Designing an antibody Fv against a DUF6894 domain-containing protein

The site on this target, a DUF6894 domain-containing protein from Sphingomonadales, mixes acidic and basic side chains with hydrophobic ones across strands, loops and a helix. A binder must cover the nonpolar surface while finding partners for the polar groups it shields from water.

Target sequence: MPRYYFNVCCDRFEATDVVGEYCRDRTAAHQEALRAARAIVRKQLSAEELPQRGWIEVEDERHRTILRVPLRSVAY

Starting Fv: VH: EVKLVESGGGLVKPGGSLKLSCAASGFFFGFFRISWVRQTPEKRLEWVVSISVTWKTNYLDSVKGRFTVSRDNARNILYLQMTSLRSEDTAMYFCARPRGRSRPSKNYTDVWGAGTSVTVSS VL: DVLMTQTPLSLPVSLGDQASISCRSSQTLVHSGGNNRLDWFLQKPGQSPKLLIYKASNRDSGVPDRFSGSGSGTDFTLKISRVEAEDLGVYYCFQRAKRTRTFGGGTKLEIK

A model of the two together, with the target as the first chain:
């Protein structure tokens, strides 16, 4: 089962995932990134607290970025 | 400053329960995976459990079914609910945040609390 | 689970000596990207563990260059070129290459 890394990035900082998560495939990793993005947006219910530019970067086992999920894309 | 503070440890009889807390400050808690790591009286370290930003969890096999990790991102608190405690669960319990990748900044180094002591004894 | 075996369990030294600590894993810690998922932690007396070396050979921020990590696959070494009093404590290797994450048993660096 492949390992993927879920980095949380925004204008002011990045929280690099050095542990990672095992996901069945890229589609499952994308769903996990969407869950992470929704959880962050839910905590930041006010648009003023949401980073102007924020996203989840998904990396494969080689630390190559394979997906980006903008936080504002899940705000609805 | 980046900080983790554990609490809720104590003396408990075998079969008993405890709930540990870890209060986080100085960083965006909801953006990080956070873990519980314990140190036995023999000074061995064991990775107990981690919880992701989406509440995905990974447990040490010997605690599965007995321990439940949770996080309250609104209050910046990580919890560990322990039940069916055994003498081998006696340890100092640390809350830990991993380092960031490839950055020399203090905000990207690993962060550990000072720990909270759990003793399981008759 | 991946078994992590550290040797020696205790390493008495004089200040200024070179020290060498070995960690062997029961399974390879190399990923397809060539990175070794092996870290070293130091726990000084009365303190919490603190990351020292990550990915076998990379020093964390603020770690002196007298610390060096090496090795690949299943065999890893931590060296301290000139031991100072602040280096005393227990060293742990740690693998995060597999689903379960495991520490070595520790090596206590202490004065002769």
């Amino acid at each position: 089962m492949p390992r993927y890394y879920f980095n949380v990035c925004c204008d002011r900082f990045e929280a690099t995932d050095v542990v990672g998560e095992y996901c069945r495939d890229r589609t499952a990793a994308h769903q996990e990134a969407l869950r992470a993005a929704r959880a962050i947006v839910r905590k930041q219910l006010s648009a003023e607290e949401l980073p102007q530019r924020g996203w989840i970067e998904v990396e494969d086992e080689r630390h190559r970025t394979i997906l980006r999920v903008p936080l504002r894309s899940v705000a609805y | 400053e980046v900080k983790l503070v554990e609490s809720g440890g104590g003396l408990v009889k075998p079969g008993g329960s405890l709930k540990l807390s870890c209060a986080a400050s100085g960083f965006f808690f909801g953006f990080f995976r956070i873990s519980w790591v314990r140190q036995t009286p023999e000074k061995r370290l064991e990775w107990v459990v981690s919880i992701s930003v989406t509440w995905k969890t990974n447990y040490l096999d010997s605690v599965k079914g007995r321990f439940t990790v949770s996080r309250d991102n609104a209050r910046n608190i990580l919890y560990l609910q322990m039940t069916s405690l055994r003498s081998e669960d006696t340890a100092m319990y640390f809350c830990a945040r991993p380092r960031g990748r490839s950055r020399p900044s203090k905000n990207y180094t690993d962060v550990w609390g000072a720990g909270t002591s759990v003793t399981v004894s008759s | 689970d991946v078994l992590m075996t550290q040797t020696p369990l205790s390493l008495p030294v004089s200040l200024g000596d070179q020290a060498s600590i070995s960690c062997r894993s029961s399974q390879t810690l190399v990923h397809s990207g060539g990175n070794n998922r092996l870290d070293w932690f130091l726990q000084k007396p009365g303190q919490s563990p603190k990351l020292l070396i990550y990915k076998a050979s990379n020093r964390d921020s603020g770690v002196p260059d007298r610390f060096s990590g090496s090795g690949s696959g299943t065999d890893f070494t931590l060296k301290i070129s000139r031991v100072e009093a602040e280096d005393l404590g227990v060293y742990y290797c740690f693998q995060r290459a597999k689903r379960t994450r495991t520490f070595g048993g520790g090596t206590k660096l202490e004065i002769k």

All structures and outcomes here are computed predictions, with no affinity measurements behind them. Numbering runs sequentially along each chain. Binder residues are marked heavy or light, and all others belong to the target. Each variant is compared with the parent, the best design so far, and only favored variants are carried forward.

1. What does light G33T + light R37I do in CDR-L1? The calculation rates it about level with the parent, which stays. Neither design settles into a reliable placement on the target, so there are no contacts to interpret.

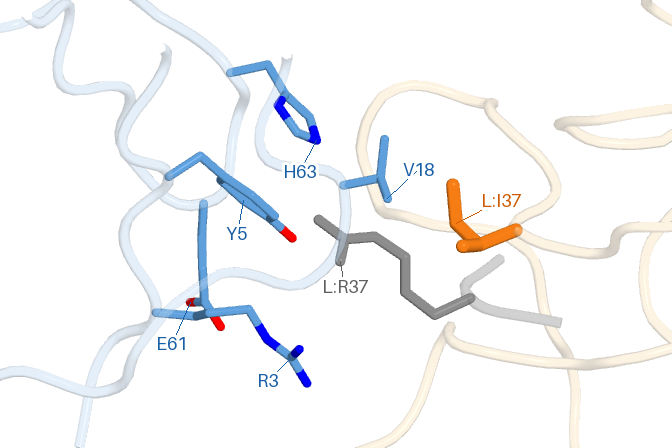
Light R37I near target Y5, E61 and H63, with the old side chain gray, the new one orange and target residues blue. Each close-up shows one of several predicted models, with close polar atoms joined by dashes; only those that persist from model to model count as bonds in the text.

2. How does heavy F28Y + heavy G100I + heavy R101Y fare? It is disfavored by the calculation. The substitutions add a hydroxyl to CDR-H1 and make CDR-H3 more hydrophobic, but the binding geometry remains too uncertain to suggest a cause.

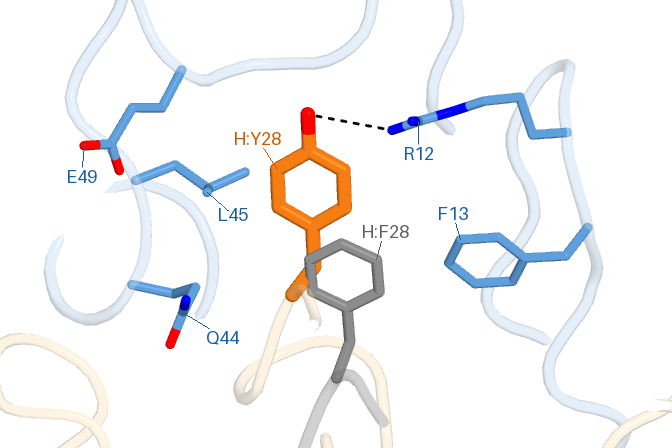
Heavy F28Y with target R12, F13 and Q44.

3. What follows from heavy G30S + heavy P104R + light G33A? This variant is expected to be a stronger binder and becomes the parent. A placement now emerges, with heavy S30 in CDR-H1 grazing target I40 and light A33 brushing E61, R62 and H63. Heavy R104 in CDR-H3 has no consistent partner. Such faint contacts explain little, though replacing glycines and a proline may reshape the loops.

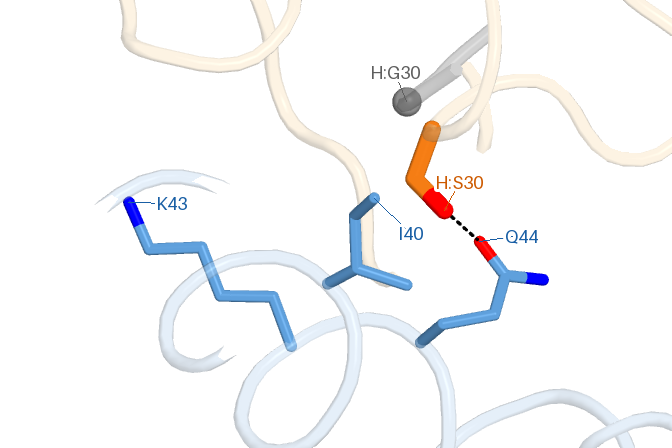
Heavy G30S beside target I40, K43 and Q44.

4. Does heavy F28P + heavy G100S + light R96Y help or hurt? The calculation favors it, and all three substitutions are kept. Heavy P28 still lies against target F13 but gives up the phenylalanine's contacts with R12 and P51. Where glycine only skimmed the target, heavy S100 meets A15 and hydrogen-bonds to the T16 backbone, a plausible anchor for CDR-H3. Light Y96 in CDR-L3 makes only glancing contact, as arginine did.

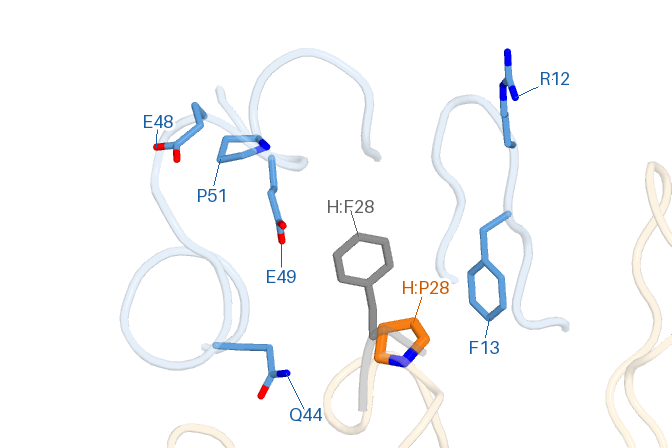
Heavy F28P with target R12, F13 and P51.

5. What happens when two arginines go, in heavy R101E + light R101L? A much stronger binder is expected, and it becomes the parent. Heavy E101 keeps its predecessor's hydrogen bond to target T16, adds one between the two backbones and rests against V18. Light L101 in CDR-L3 covers V19 as arginine did, and light Y96 closes on V18. Backbone pairing and a less charged cover for these valines may both contribute.

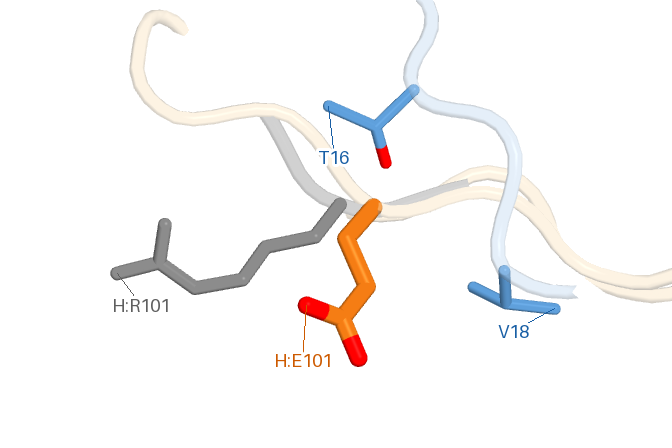
Heavy R101E beside target T16 and V18.

6. How does CDR-H3 take heavy R99Q + heavy S100E? The variant is strongly disfavored by the calculation. Heavy Q99 loosens the contact with target V18. Heavy E100 bonds to the backbone of D17 as well as T16, but heavy R103 and heavy R104 lose their backbone hydrogen bonds to E14. A more negative loop may sit poorly near the acidic E14 and D17.

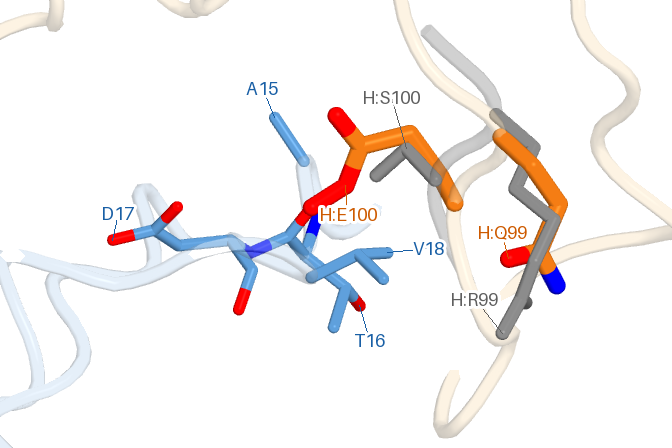
Heavy R99Q + heavy S100E along target A15, T16, D17 and V18.

7. What about heavy V53I + heavy S102N? Favored by the calculation, this pair enters the parent. In CDR-H2, heavy I53 trades valine's contact with target V8 for F6 and A36. Heavy N102 hydrogen-bonds to the backbone of E14, which serine scarcely reached, although heavy R104 loses its bond to that residue. Extra reach at either position could account for the gain.

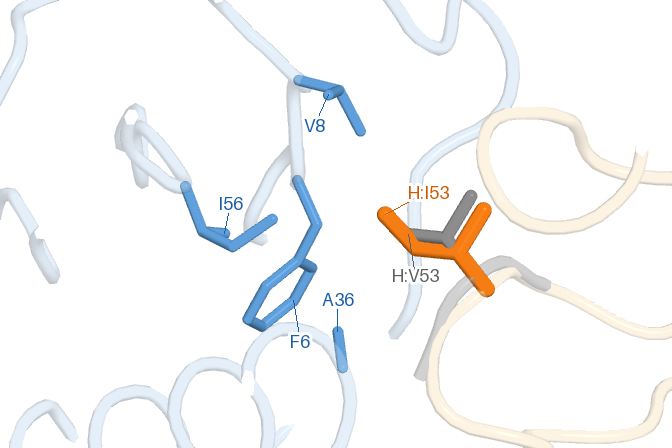
Heavy V53I among target F6, V8 and A36.

8. Where does heavy S52R + heavy R99Y + light R99K lead? It is expected to be a much weaker binder. Heavy S52 in CDR-H2 hydrogen-bonds to target E21, whereas arginine leans on E21 and bonds to the G20 backbone instead. Heavy Y99 remains marginal at V18, and light K99 in CDR-L3 keeps the Y22 contact. Losing the compact serine bond is a plausible cause, though it is not tested alone.

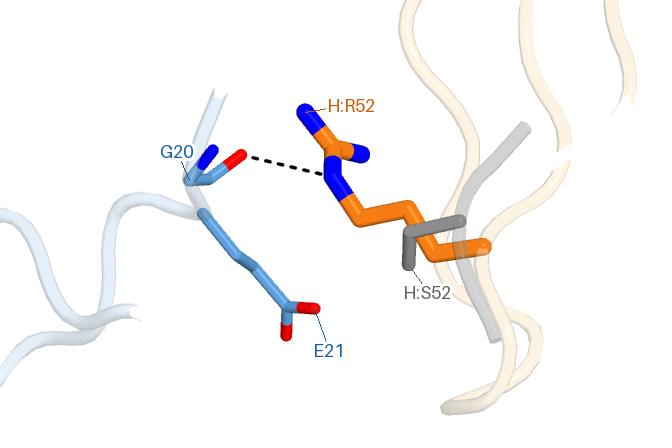
Heavy S52R beside target G20 and E21.

9. What is the effect of heavy S30Y + heavy R104T? The calculation disfavors it. Heavy Y30 engages target I40 and K43 more fully than serine, but heavy N76 in the framework loses its bond to K43. Heavy R104, which in this parent bonds to the C10 and D11 backbone, gives way to a threonine with no lasting contact. The lost hydrogen bonds may outweigh the added packing.

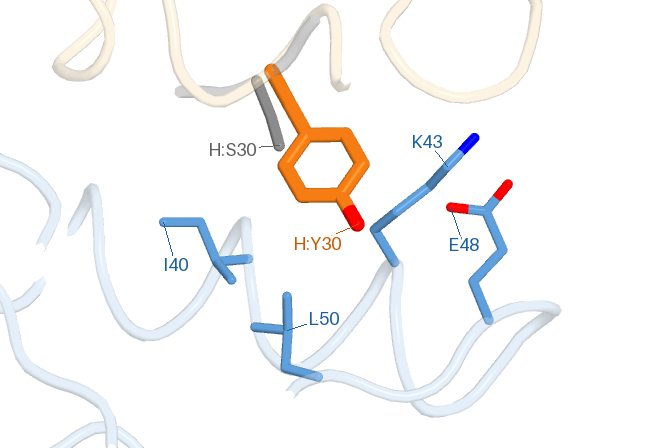
Heavy S30Y with target I40, K43 and L50.

10. How do the smaller side chains of heavy F31V + heavy I53V + heavy E101G perform? A weaker binder is expected. Heavy V31 in CDR-H1 retains target V8 and F13 but no longer reaches C10 or I40. Heavy V53 retreats from F6 and A36 to V8, and heavy G101 keeps the T16 bonds while losing V18. Heavy F32 and heavy Y108 also leave F13, suggesting that the hydrophobic surface is less well covered.

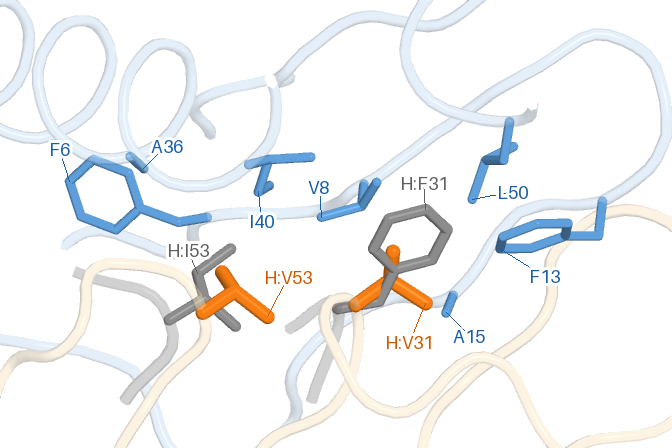
Heavy F31V + heavy I53V among target F6, V8, F13, A36 and I40.

11. What does light H31D + light S32L bring to CDR-L1? The calculation shows no clear preference, so the parent stands. Light D31 gives up histidine's contacts with target Y5 and E61 and only brushes H63. Light L32, however, settles against E61 and bonds through its backbone to R62, both of which serine only grazed. Loss and gain may cancel.

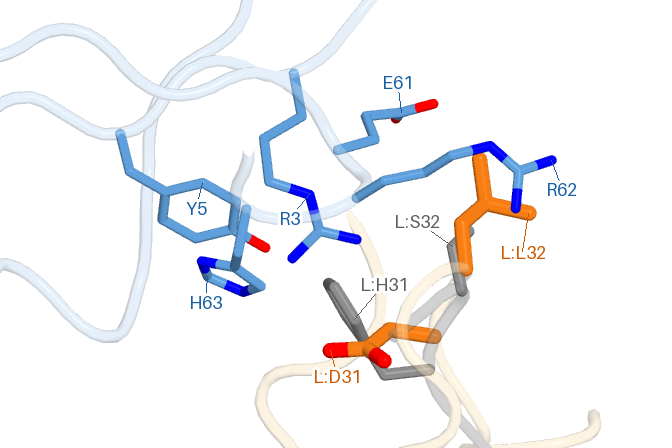
Light H31D + light S32L near target Y5, E61, R62 and H63.

12. How does heavy F31L + heavy F32Y + light Y96T compare? The calculation disfavors it by a wide margin. Heavy L31 loses target C10, heavy Y32 keeps A15 but loses F13, and light T96 leaves V18. Heavy I53 and heavy T54 also come away from F6. Thinner nonpolar packing in several places is the likely cost, with no single substitution to blame.

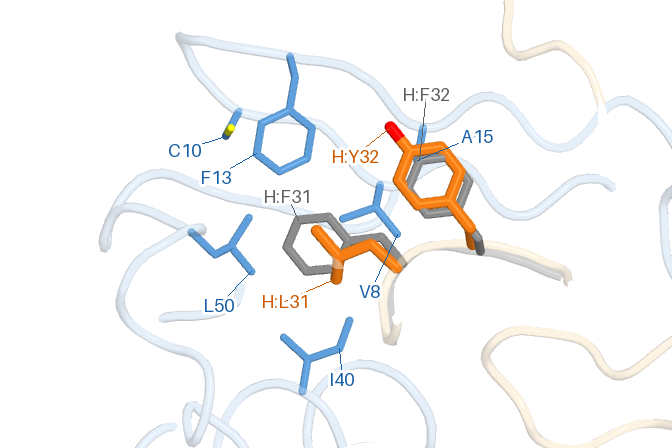
Heavy F31L + heavy F32Y with target V8, C10, F13 and A15.

13. What comes of heavy S30T + heavy Y108V + light S32L? It is expected to be a stronger binder and takes over as parent. With its added methyl group, heavy T30 sits against target I40 and K43, and light L32 firms up the E61 contact. Heavy V108 in CDR-H3 gives up F13, while heavy T54 gains a hydrogen bond to E32. The new contacts together appear to outweigh that loss.

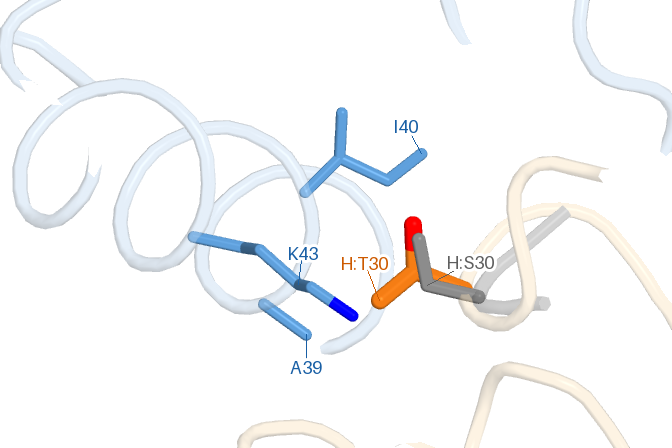
Heavy S30T beside target A39, I40 and K43.

14. What does rearranging charge with heavy R33K + heavy R104Y + light A97D do? This variant is disfavored by the calculation. Heavy K33 in CDR-H1 preserves the salt bridge to target D17 but loses V19. Heavy Y104 forfeits arginine's contacts, including a salt bridge to E14, and heavy R103 loses its bridges to E57 and E59. A new bridge from light D97 in CDR-L3 to R3 apparently cannot compensate.

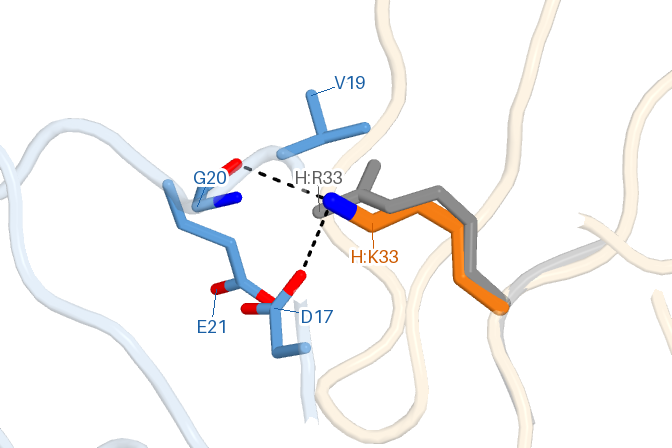
Heavy R33K with target D17, V19 and G20.

15. Is heavy K56L + heavy E101L + light R99H a gain or a loss? It is expected to be a weaker binder. Heavy L56 in CDR-H2 still touches target E21 but lacks lysine's hydrogen bond to the Y22 backbone. Heavy L101 loses the backbone pairing with T16, while light H99 stays against Y22. Heavy R103 also drops its bridge to E59, so lost polar contacts may explain the result.

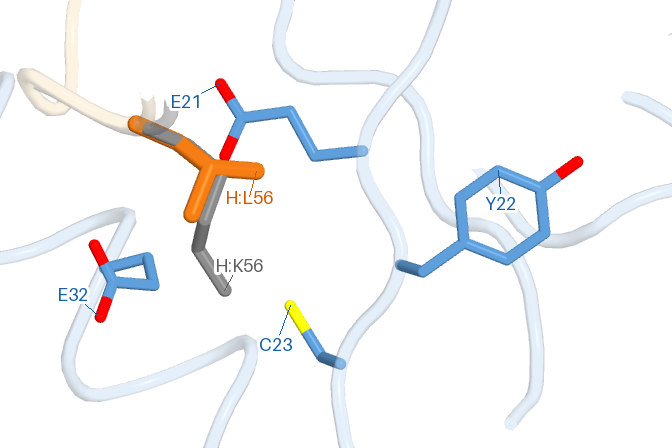
Heavy K56L near target E21, Y22 and E32.

16. How is heavy P28Y + light R99K rated? Predicted binding is about unchanged, and the parent is retained. Heavy Y28 meets target F13 as proline does, and light K99 takes arginine's place against Y22. Both positions seem to allow some variety.

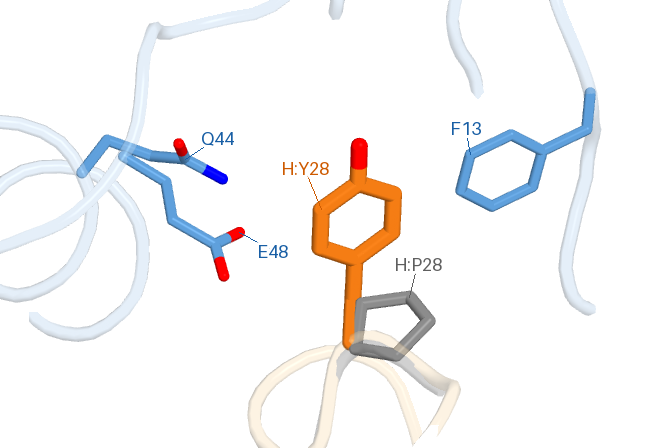
Heavy P28Y with target F13, Q44 and E48.

17. What results from heavy T30E + heavy R33H + light L32V? The calculation disfavors the combination. Heavy E30 adds a salt bridge to target K43, and light V32 touches R62 as well as E61. Heavy H33, though, reduces the D17 salt bridge to a hydrogen bond and loses V19 and G20, while heavy E101 loses its backbone pairing with T16. Disruption along this stretch probably outweighs the gains.

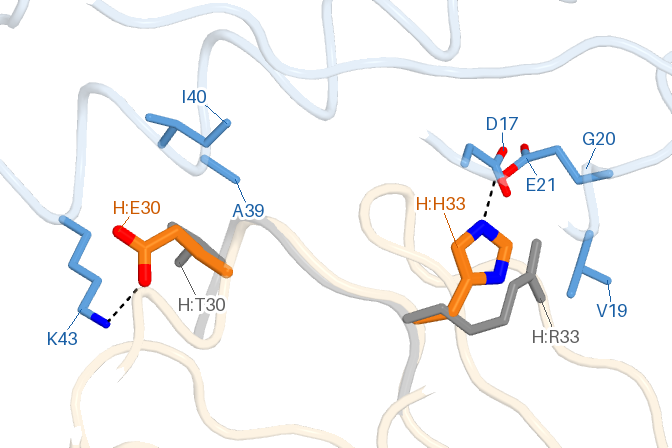
Heavy T30E + heavy R33H with target D17, V19, G20, I40 and K43.

18. What do the hydrophobic side chains of heavy S100L + heavy R104W do for CDR-H3? They are expected to make a weaker binder. Heavy L100 touches target A15 but gives up serine's bond to the T16 backbone. Heavy W104 lies against R12 and F13 without arginine's bond to C10 or bridge to E14. Nonpolar bulk seems a poor exchange for these polar contacts.

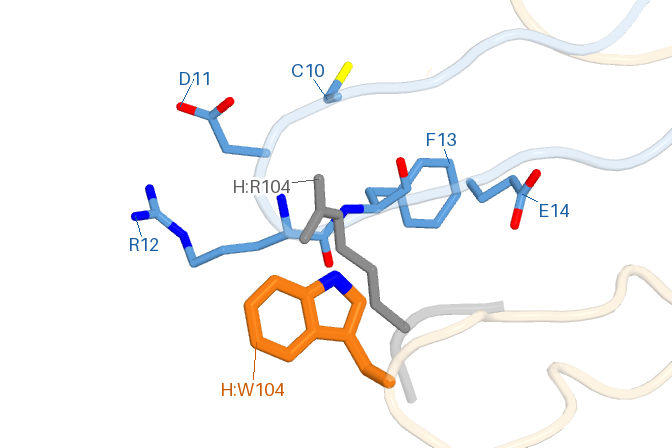
Heavy R104W beside target C10, R12, F13 and E14.

The best design overall is variant 13, which also carries the substitutions of variants 3, 4, 5 and 7. It is expected to be a much stronger binder than the starting Fv, and its interface is modelled with confidence.

Final Fv: VH: EVKLVESGGGLVKPGGSLKLSCAASGFPFTFFRISWVRQTPEKRLEWVVSISITWKTNYLDSVKGRFTVSRDNARNILYLQMTSLRSEDTAMYFCARPRSENRRSKNVTDVWGAGTSVTVSS VL: DVLMTQTPLSLPVSLGDQASISCRSSQTLVHLAGNNRLDWFLQKPGQSPKLLIYKASNRDSGVPDRFSGSGSGTDFTLKISRVEAEDLGVYYCFQYAKRTLTFGGGTKLEIK

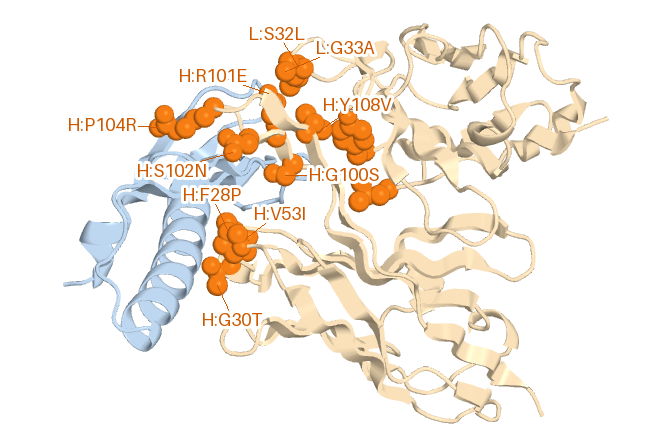
The whole final complex, with the target pale blue, the binder pale orange and side chains that differ from the start as orange spheres.

Because the substitutions come in groups, preferences at single positions are inferences. On the target's hydrophobic surface, the predictions favor phenylalanines at heavy 31 and 32 around F13, isoleucine at heavy 53 against A36, and a compact threonine at heavy 30 against I40 and K43. Light Y96 and light L101 cover V18 and V19. Heavy W55 lies against R35 and A39, though no variant tests it.

Around that packing, they favor specific polar partners: arginine at heavy 33 for target D17, and arginines at heavy 103 and 104 for E14, with heavy R103 also reaching E57 and E59. Small hydrogen-bonding side chains suit heavy 52, facing E21, and heavy 100, facing the T16 backbone. Heavy E101 pairs with that same backbone, and heavy K56 bonds to the backbone of Y22.

Heavy 28 and light 99 appear more permissive. The predictions weigh against shrinking heavy F31, enlarging heavy S52 or heavy S100, replacing heavy R33 or heavy R104, and trading hydrogen bonds to the target's backbone for hydrophobic bulk.